Student: The target is the HTH-type transcriptional repressor SmtB from Corynebacterium: MPEHTDASSALHAHNRAASTVLGALGSEIRISILALLIEREYLVSELVTQLHRPQPLISQHLRVLKNAGIVVSHPQGRSRCYRLRTPELSDLFREIISLAATAHQYLPPATSAHTATQSDVD

The starting antibody Fv is: VH: QVQLQESGPGLVKPSETLSLTCTVSGFSVLWYYHHWVRQAPGKGLEWLGVIFLTGLINYNTPFTSRLTISVDTSKNQFSLKLSSVTAADTAVYYCARSHLGAFDHWGQGTLVTVSS VL: EIVLTQSPDFQSVTPKEKVTITCRASQSVGSALHWYQQKPDQSPKLLIKHATTLVSGIPSRFSGSGSGTDFTLTINSLEAEDAATYYCQQKRSDPITFGQGTKLEIK

The two are predicted to dock like this:
Amino acid sequence: MPEHTDASSALHAHNRAASTVLGALGSEIRISILALLIEREYLVSELVTQLHRPQPLISQHLRVLKNAGIVVSHPQGRSRCYRLRTPELSDLFREIISLAATAHQYLPPATSAHTATQSDVD
Amino acid sequence: QVQLQESGPGLVKPSETLSLTCTVSGFSVLWYYHHWVRQAPGKGLEWLGVIFLTGLINYNTPFTSRLTISVDTSKNQFSLKLSSVTAADTAVYYCARSHLGAFDHWGQGTLVTVSS
Amino acid sequence: EIVLTQSPDFQSVTPKEKVTITCRASQSVGSALHWYQQKPDQSPKLLIKHATTLVSGIPSRFSGSGSGTDFTLTINSLEAEDAATYYCQQKRSDPITFGQGTKLEIK
């Protein structure tokens, strides 16, 4: 155990945690889920309706976000309700969207033109 | 200094299209859900619809066939078009942003009168 | 659609008194209930968010309570400047809805 290298071990642990969070955000459908969750909490069935995607797919992506510590859930009636783990995650999402909008202006048109069919709610 | 400001014509003829713009300053129009809310003279508040980003849109049910909300990111603005207006559409129109479902900042409001 | 019903519609009150305004939702909104003050010829101003959280810059005489379907806005020791119309609002589900308003006047 290289305890005498605590600064290096701490940096690697921090970078791994950051990489995990960024990986969880690296999906168009997970970004769409977060775009809804920054406004309010949602039942899984509401997310399915809003995103026009099958429930197994929505549930799979919610599990990825939950395992990364980005969202939490609680039971509500016979369903589960999801929200951001902390309100401060909405600030991070806004910065990502701001960056993406700026980057989009500089992308080649072919790269920026194609998203899978999304609902108009997205 | 967060600010929202409505602009547009104050008088619109029946059957025509009411068109308003909200200019946002102190933050990016992409950062928040943005709403249009109206208030007829002496009446309560009525939510019309919301836009987030450039295309996450929801309209209140009575307005789905007449209402269009859009964003112009280069001007940091979002806009309202309400077609086929009648005297019942006379109101003060507010733009507002929301954070976690609460309207934390509002424009000053602009009165739009529908009259021949 | 979630209907919000406020009580009373109107109340004439004396300064320094405690004022209570209620908002009842037709179905549960959890804590997604917010309170606004609107003075004549002004835009609404957010007072209380998420049922109980006082907004920064709002005087501490304002407080909110409740969850689910029954909510209360309280003004402890009313000031003359508190004469206004008060609205509750929910965003548990679309469409966003407001209560019909409660007008407070000073005696």

All structures and effects on binding here come from computed models of the complex, not from measurements.

The first design carries H:G101Y, with each chain numbered sequentially, H: and L: marking the heavy and light chains, and target residues unprefixed. What happens?

Tutor: The modelled interface deteriorates. H:G101, in CDR-H3, makes a backbone-to-backbone hydrogen bond with E39, while the tyrosine variant cannot be placed reliably. So close an approach may leave no room for a ring.

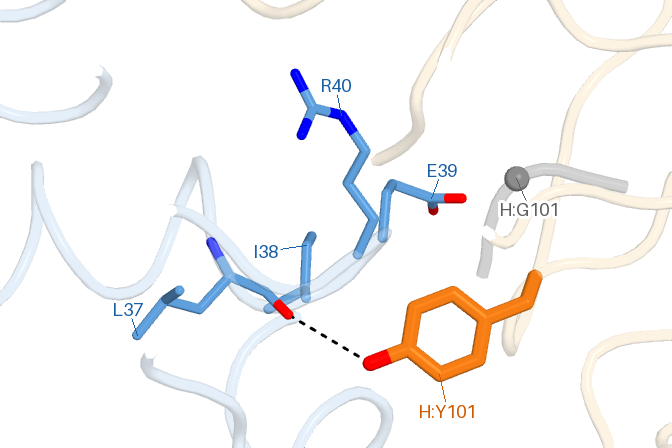
H:G101Y beside I38, E39 and R40, with the old side chain gray, the new one orange and target residues blue. Dashes in these pictures mark polar contacts in a single prediction; the text goes by what most predictions agree on, which may be fewer bonds.

Student: What about L:S93I, in CDR-L3?

Tutor: It also makes the modelled interface deteriorate. The serine only grazes R40, and the variant's position is uncertain, so the contacts do not explain the loss.

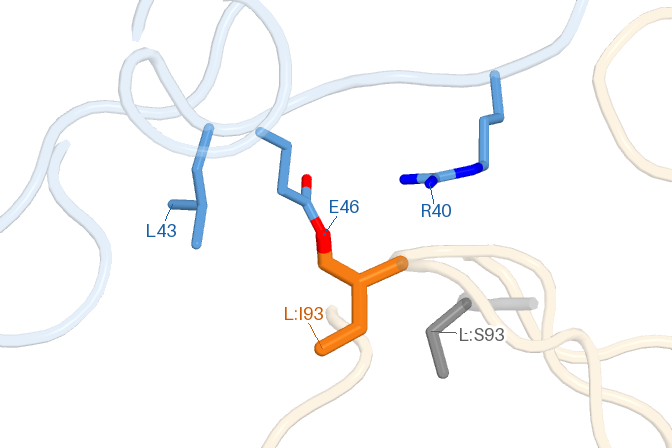
L:S93I with R40, L43 and E46.

Student: And H:L53I together with L:R92Y?

Tutor: With this pair, the modelled interface deteriorates. H:L53 in CDR-H2 rests against I97. L:R92 in CDR-L3 forms a salt bridge with E46 and hydrogen-bonds through its backbone to R40, despite their like charges. The variant has no dependable pose, and either replacement could be responsible.

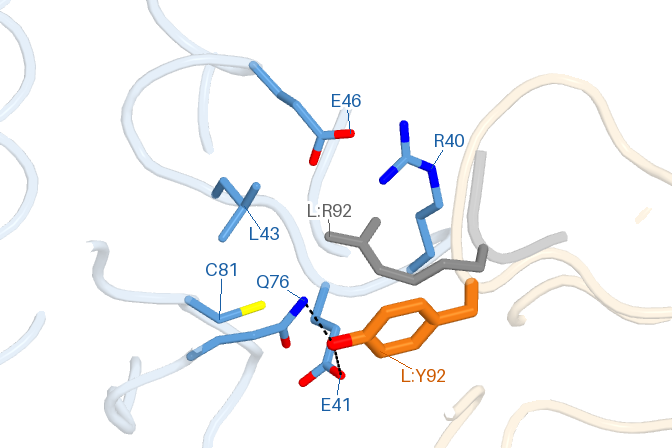
L:R92Y with R40, E41, L43 and E46.

Student: How does L:R92L do alone?

Tutor: The modelled interface deteriorates, leaving no clear docking arrangement. Leucine cannot form the salt bridge with E46, which probably contributes.

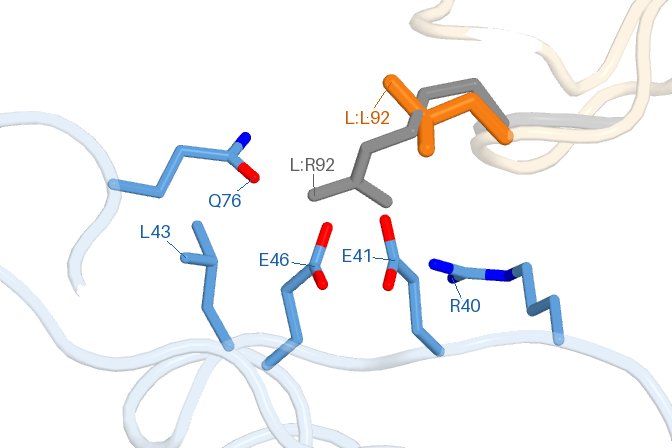
L:R92L, laid onto the earlier design's pose, near R40 and E46.

Student: And L:R92K?

Tutor: Again the modelled interface deteriorates, and the pose is unresolved. Lysine keeps the positive charge, so arginine's longer reach or its broad, hydrogen-bonding guanidinium group may matter at E46. The starting sequence remains the working design.

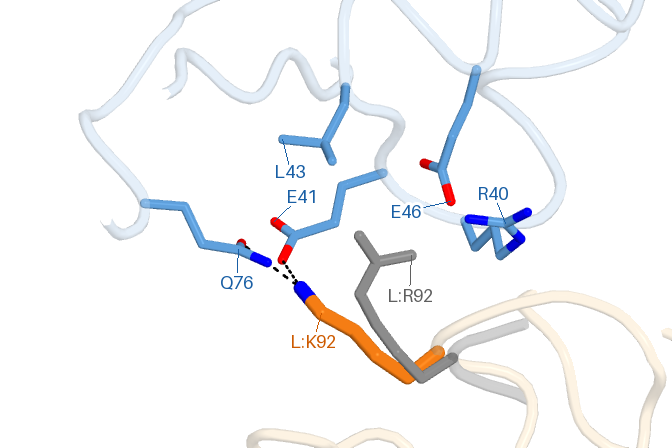
L:R92K near R40, L43 and E46.

Student: What does L:K91N do?

Tutor: The modelled interface improves greatly, and this becomes the working design. The CDR-L3 lysine lies against E39 and R40, bringing positive charges together. The shorter, neutral asparagine only brushes those residues, which plausibly relieves repulsion from R40. Elsewhere, H:N58 gains a hydrogen bond to Q50, H:F52 trades F93 for I97, and H:G101 loses its bond to the E39 backbone.

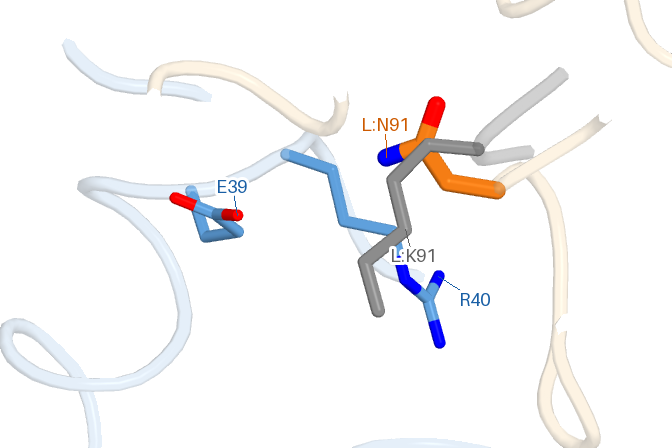
L:K91N beside E39 and R40.

Student: On that background, what comes of L:R92Y alone?

Tutor: The modelled interface deteriorates sharply. The arginine still bonds to E46 and R40 in the working design, whereas the tyrosine variant has no trustworthy placement. With leucine and lysine also faring poorly, the site seems to favor arginine specifically.

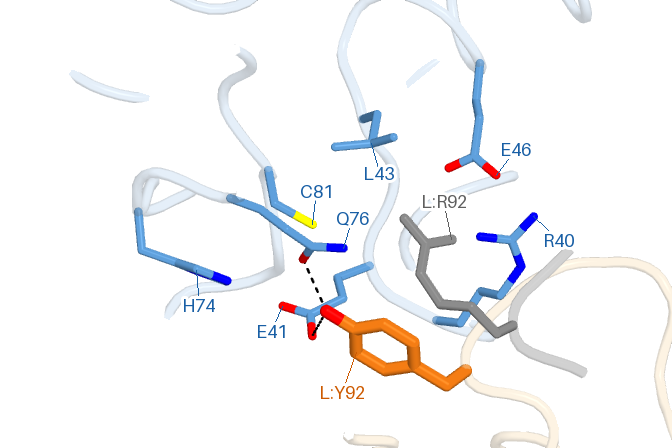
L:R92Y among R40, E46, H74 and Q76.

Student: How about H:Y33D with H:L100Y?

Tutor: There is a large deterioration in the modelled interface. H:Y33, in CDR-H1, hydrogen-bonds to the A35 backbone and lies against I38 and E39, while the backbone of H:L100 in CDR-H3 bonds to E39. The new contacts cannot be read with confidence. Aspartate might repel E39, or the new tyrosine might crowd its loop, but this design cannot separate the two.

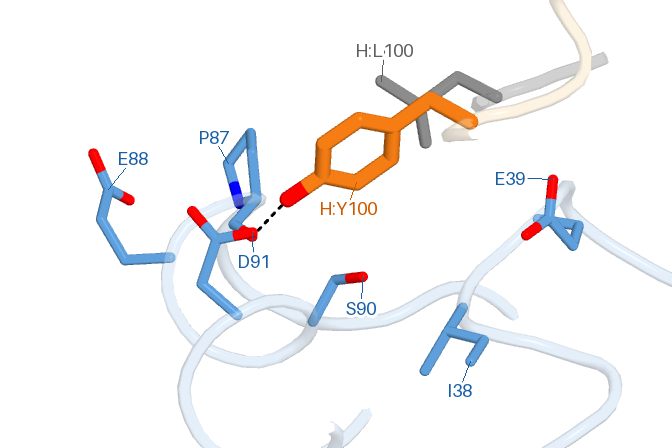
H:L100Y near E39, P87, S90 and D91.

Student: What follows from H:L56I, in CDR-H2?

Tutor: The modelled interface is essentially unchanged, so leucine stays. Both isomers sit against A35 and L36, suggesting that this nonpolar patch accepts either branching pattern.

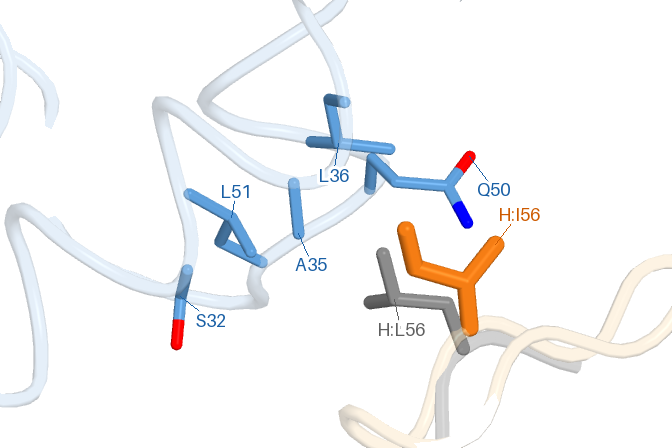
H:L56I beside A35 and L36.

Student: And H:G55W combined with H:L100R?

Tutor: The modelled interface improves, and both enter the working design. In CDR-H2, glycine has no consistent target contact, whereas tryptophan covers S32, A35 and L51. H:R100 keeps the backbone bond to E39 and adds contact with S90, while H:F52 leaves I97. Burying surface under the large ring is a plausible benefit, though this design isolates neither replacement.

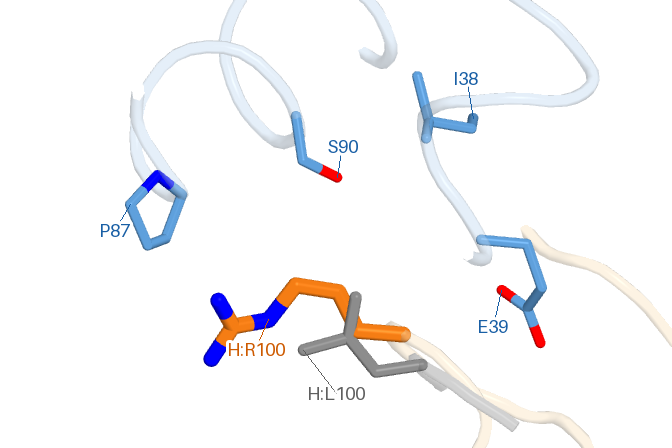
H:L100R with I38, E39, P87 and S90.

Student: What if H:R100K comes next?

Tutor: The modelled interface holds about level, and the working design keeps arginine. Lysine preserves the backbone bond to E39, but the S90 contact disappears, as does a hydrogen bond from H:H99 to D91. Neither seems to count for much here.

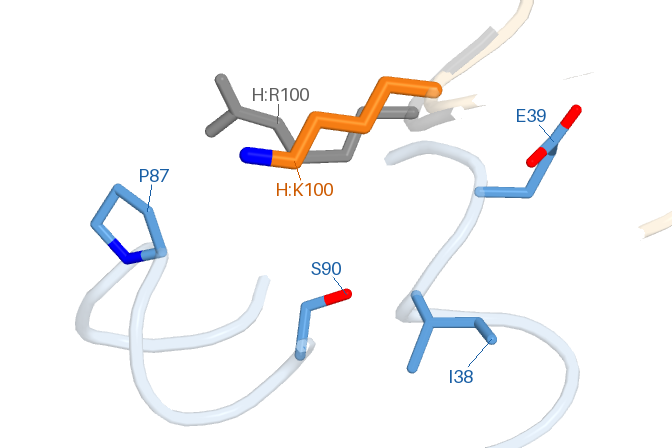
H:R100K near E39, P87 and S90.

Student: How does H:H99D fare?

Tutor: This replacement improves the modelled interface and is carried forward. The CDR-H3 histidine hydrogen-bonds to D91, whereas aspartate forms a salt bridge with R94. Pairing opposite charges likely explains the gain. H:F52 also regains F93, and H:W31 loses some packing against S98.

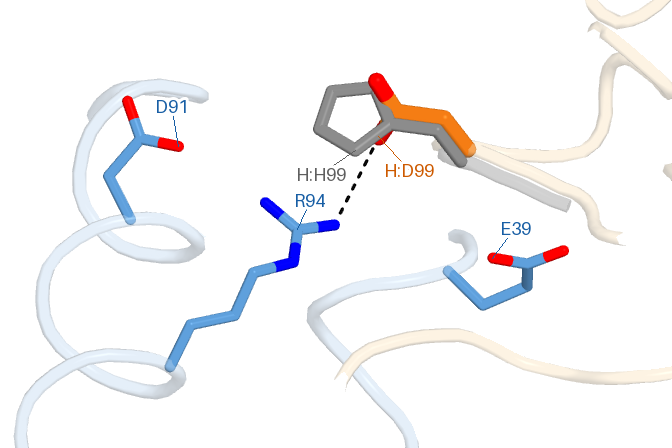
H:H99D with E39, D91 and R94.

Student: What about H:W31L, H:R100Q and L:D94S in one design?

Tutor: Together they improve the modelled interface, and all join the working design. In CDR-H1, H:L31 gives up tryptophan's hydrogen bond to S98 but keeps the backbone bond and packing with R94, and now nestles against I97 and S98. H:Q100 retains the backbone bond to E39 while dropping a contact that arginine has by now with P87. In CDR-L3, L:S94 only skims R40, as the aspartate does. Leucine may fit the target helix better, but its share of the gain is unknown.

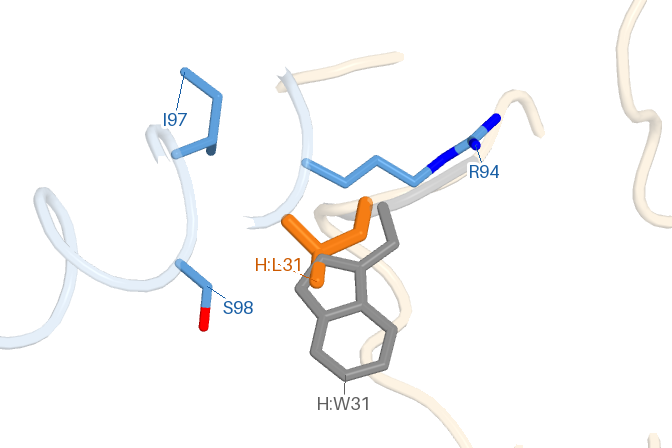
H:W31L beside R94, I97 and S98.

Student: And H:Y33L?

Tutor: The modelled interface deteriorates, so tyrosine stays. Leucine still touches I38 and E39 but cannot hydrogen-bond to the A35 backbone. That suggests nonpolar contact alone falls short of what the ring and its hydroxyl provide.

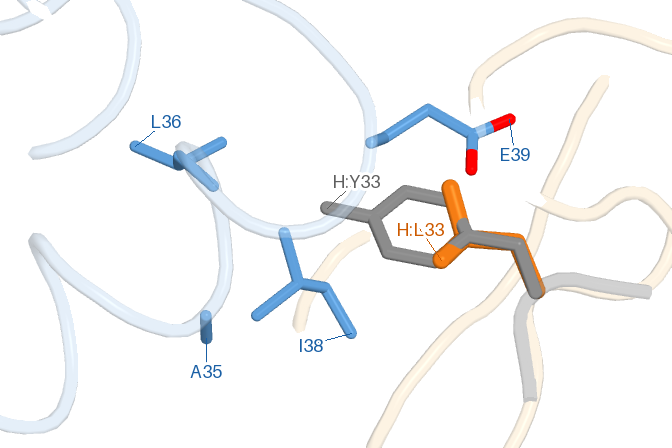
H:Y33L with A35, I38 and E39.

Student: Which design ranks highest overall?

Tutor: The one carrying H:W31L, H:G55W, H:H99D, H:L100Q, L:K91N and L:D94S relative to the start. Its modelled interface is greatly improved and is predicted with confidence. Its sequence is: VH: QVQLQESGPGLVKPSETLSLTCTVSGFSVLLYYHHWVRQAPGKGLEWLGVIFLTWLINYNTPFTSRLTISVDTSKNQFSLKLSSVTAADTAVYYCARSDQGAFDHWGQGTLVTVSS VL: EIVLTQSPDFQSVTPKEKVTITCRASQSVGSALHWYQQKPDQSPKLLIKHATTLVSGIPSRFSGSGSGTDFTLTINSLEAEDAATYYCQQNRSSPITFGQGTKLEIK

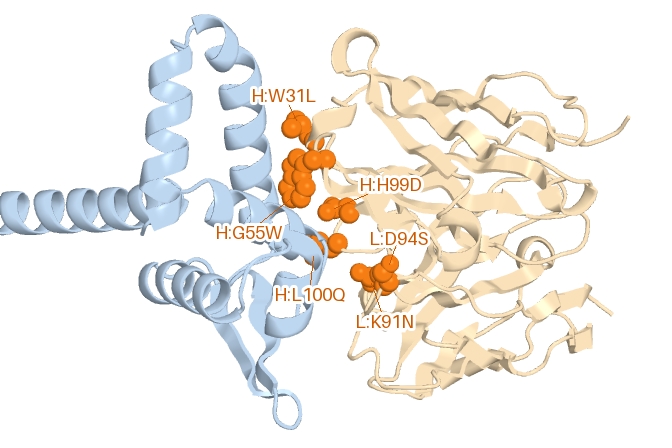
The whole final complex, with the target pale blue, the binder pale orange and side chains that differ from the start as orange spheres.

Student: So what does this target want from a binder?

Tutor: The predictions favor nonpolar and aromatic heavy-chain residues over the target's helices. H:L30, H:L31 and H:L53 gather around I97, H:Y32 lies against R94, H:F52 spans A35, I38 and F93, and H:W55 and H:L56 cover the area around A35. Isoleucine serves about equally at H:56, while the evidence for H:L31 and H:W55 comes only from combined replacements.

Around that packing, they favor specific polar partners: tyrosine at H:33 for the A35 backbone, aspartate at H:99 for R94, and arginine at L:92 for E46. E39 takes hydrogen bonds from H:S98 and from the backbones of H:Q100 and H:G101, which may be why several side chains serve at H:100. Beside R40, neutral asparagine is strongly preferred to lysine at L:91.

They argue against that lysine, against tyrosine at H:101, isoleucine at L:93 and leucine at H:33, and against exchanging L:R92 for leucine, tyrosine or even the similarly charged lysine.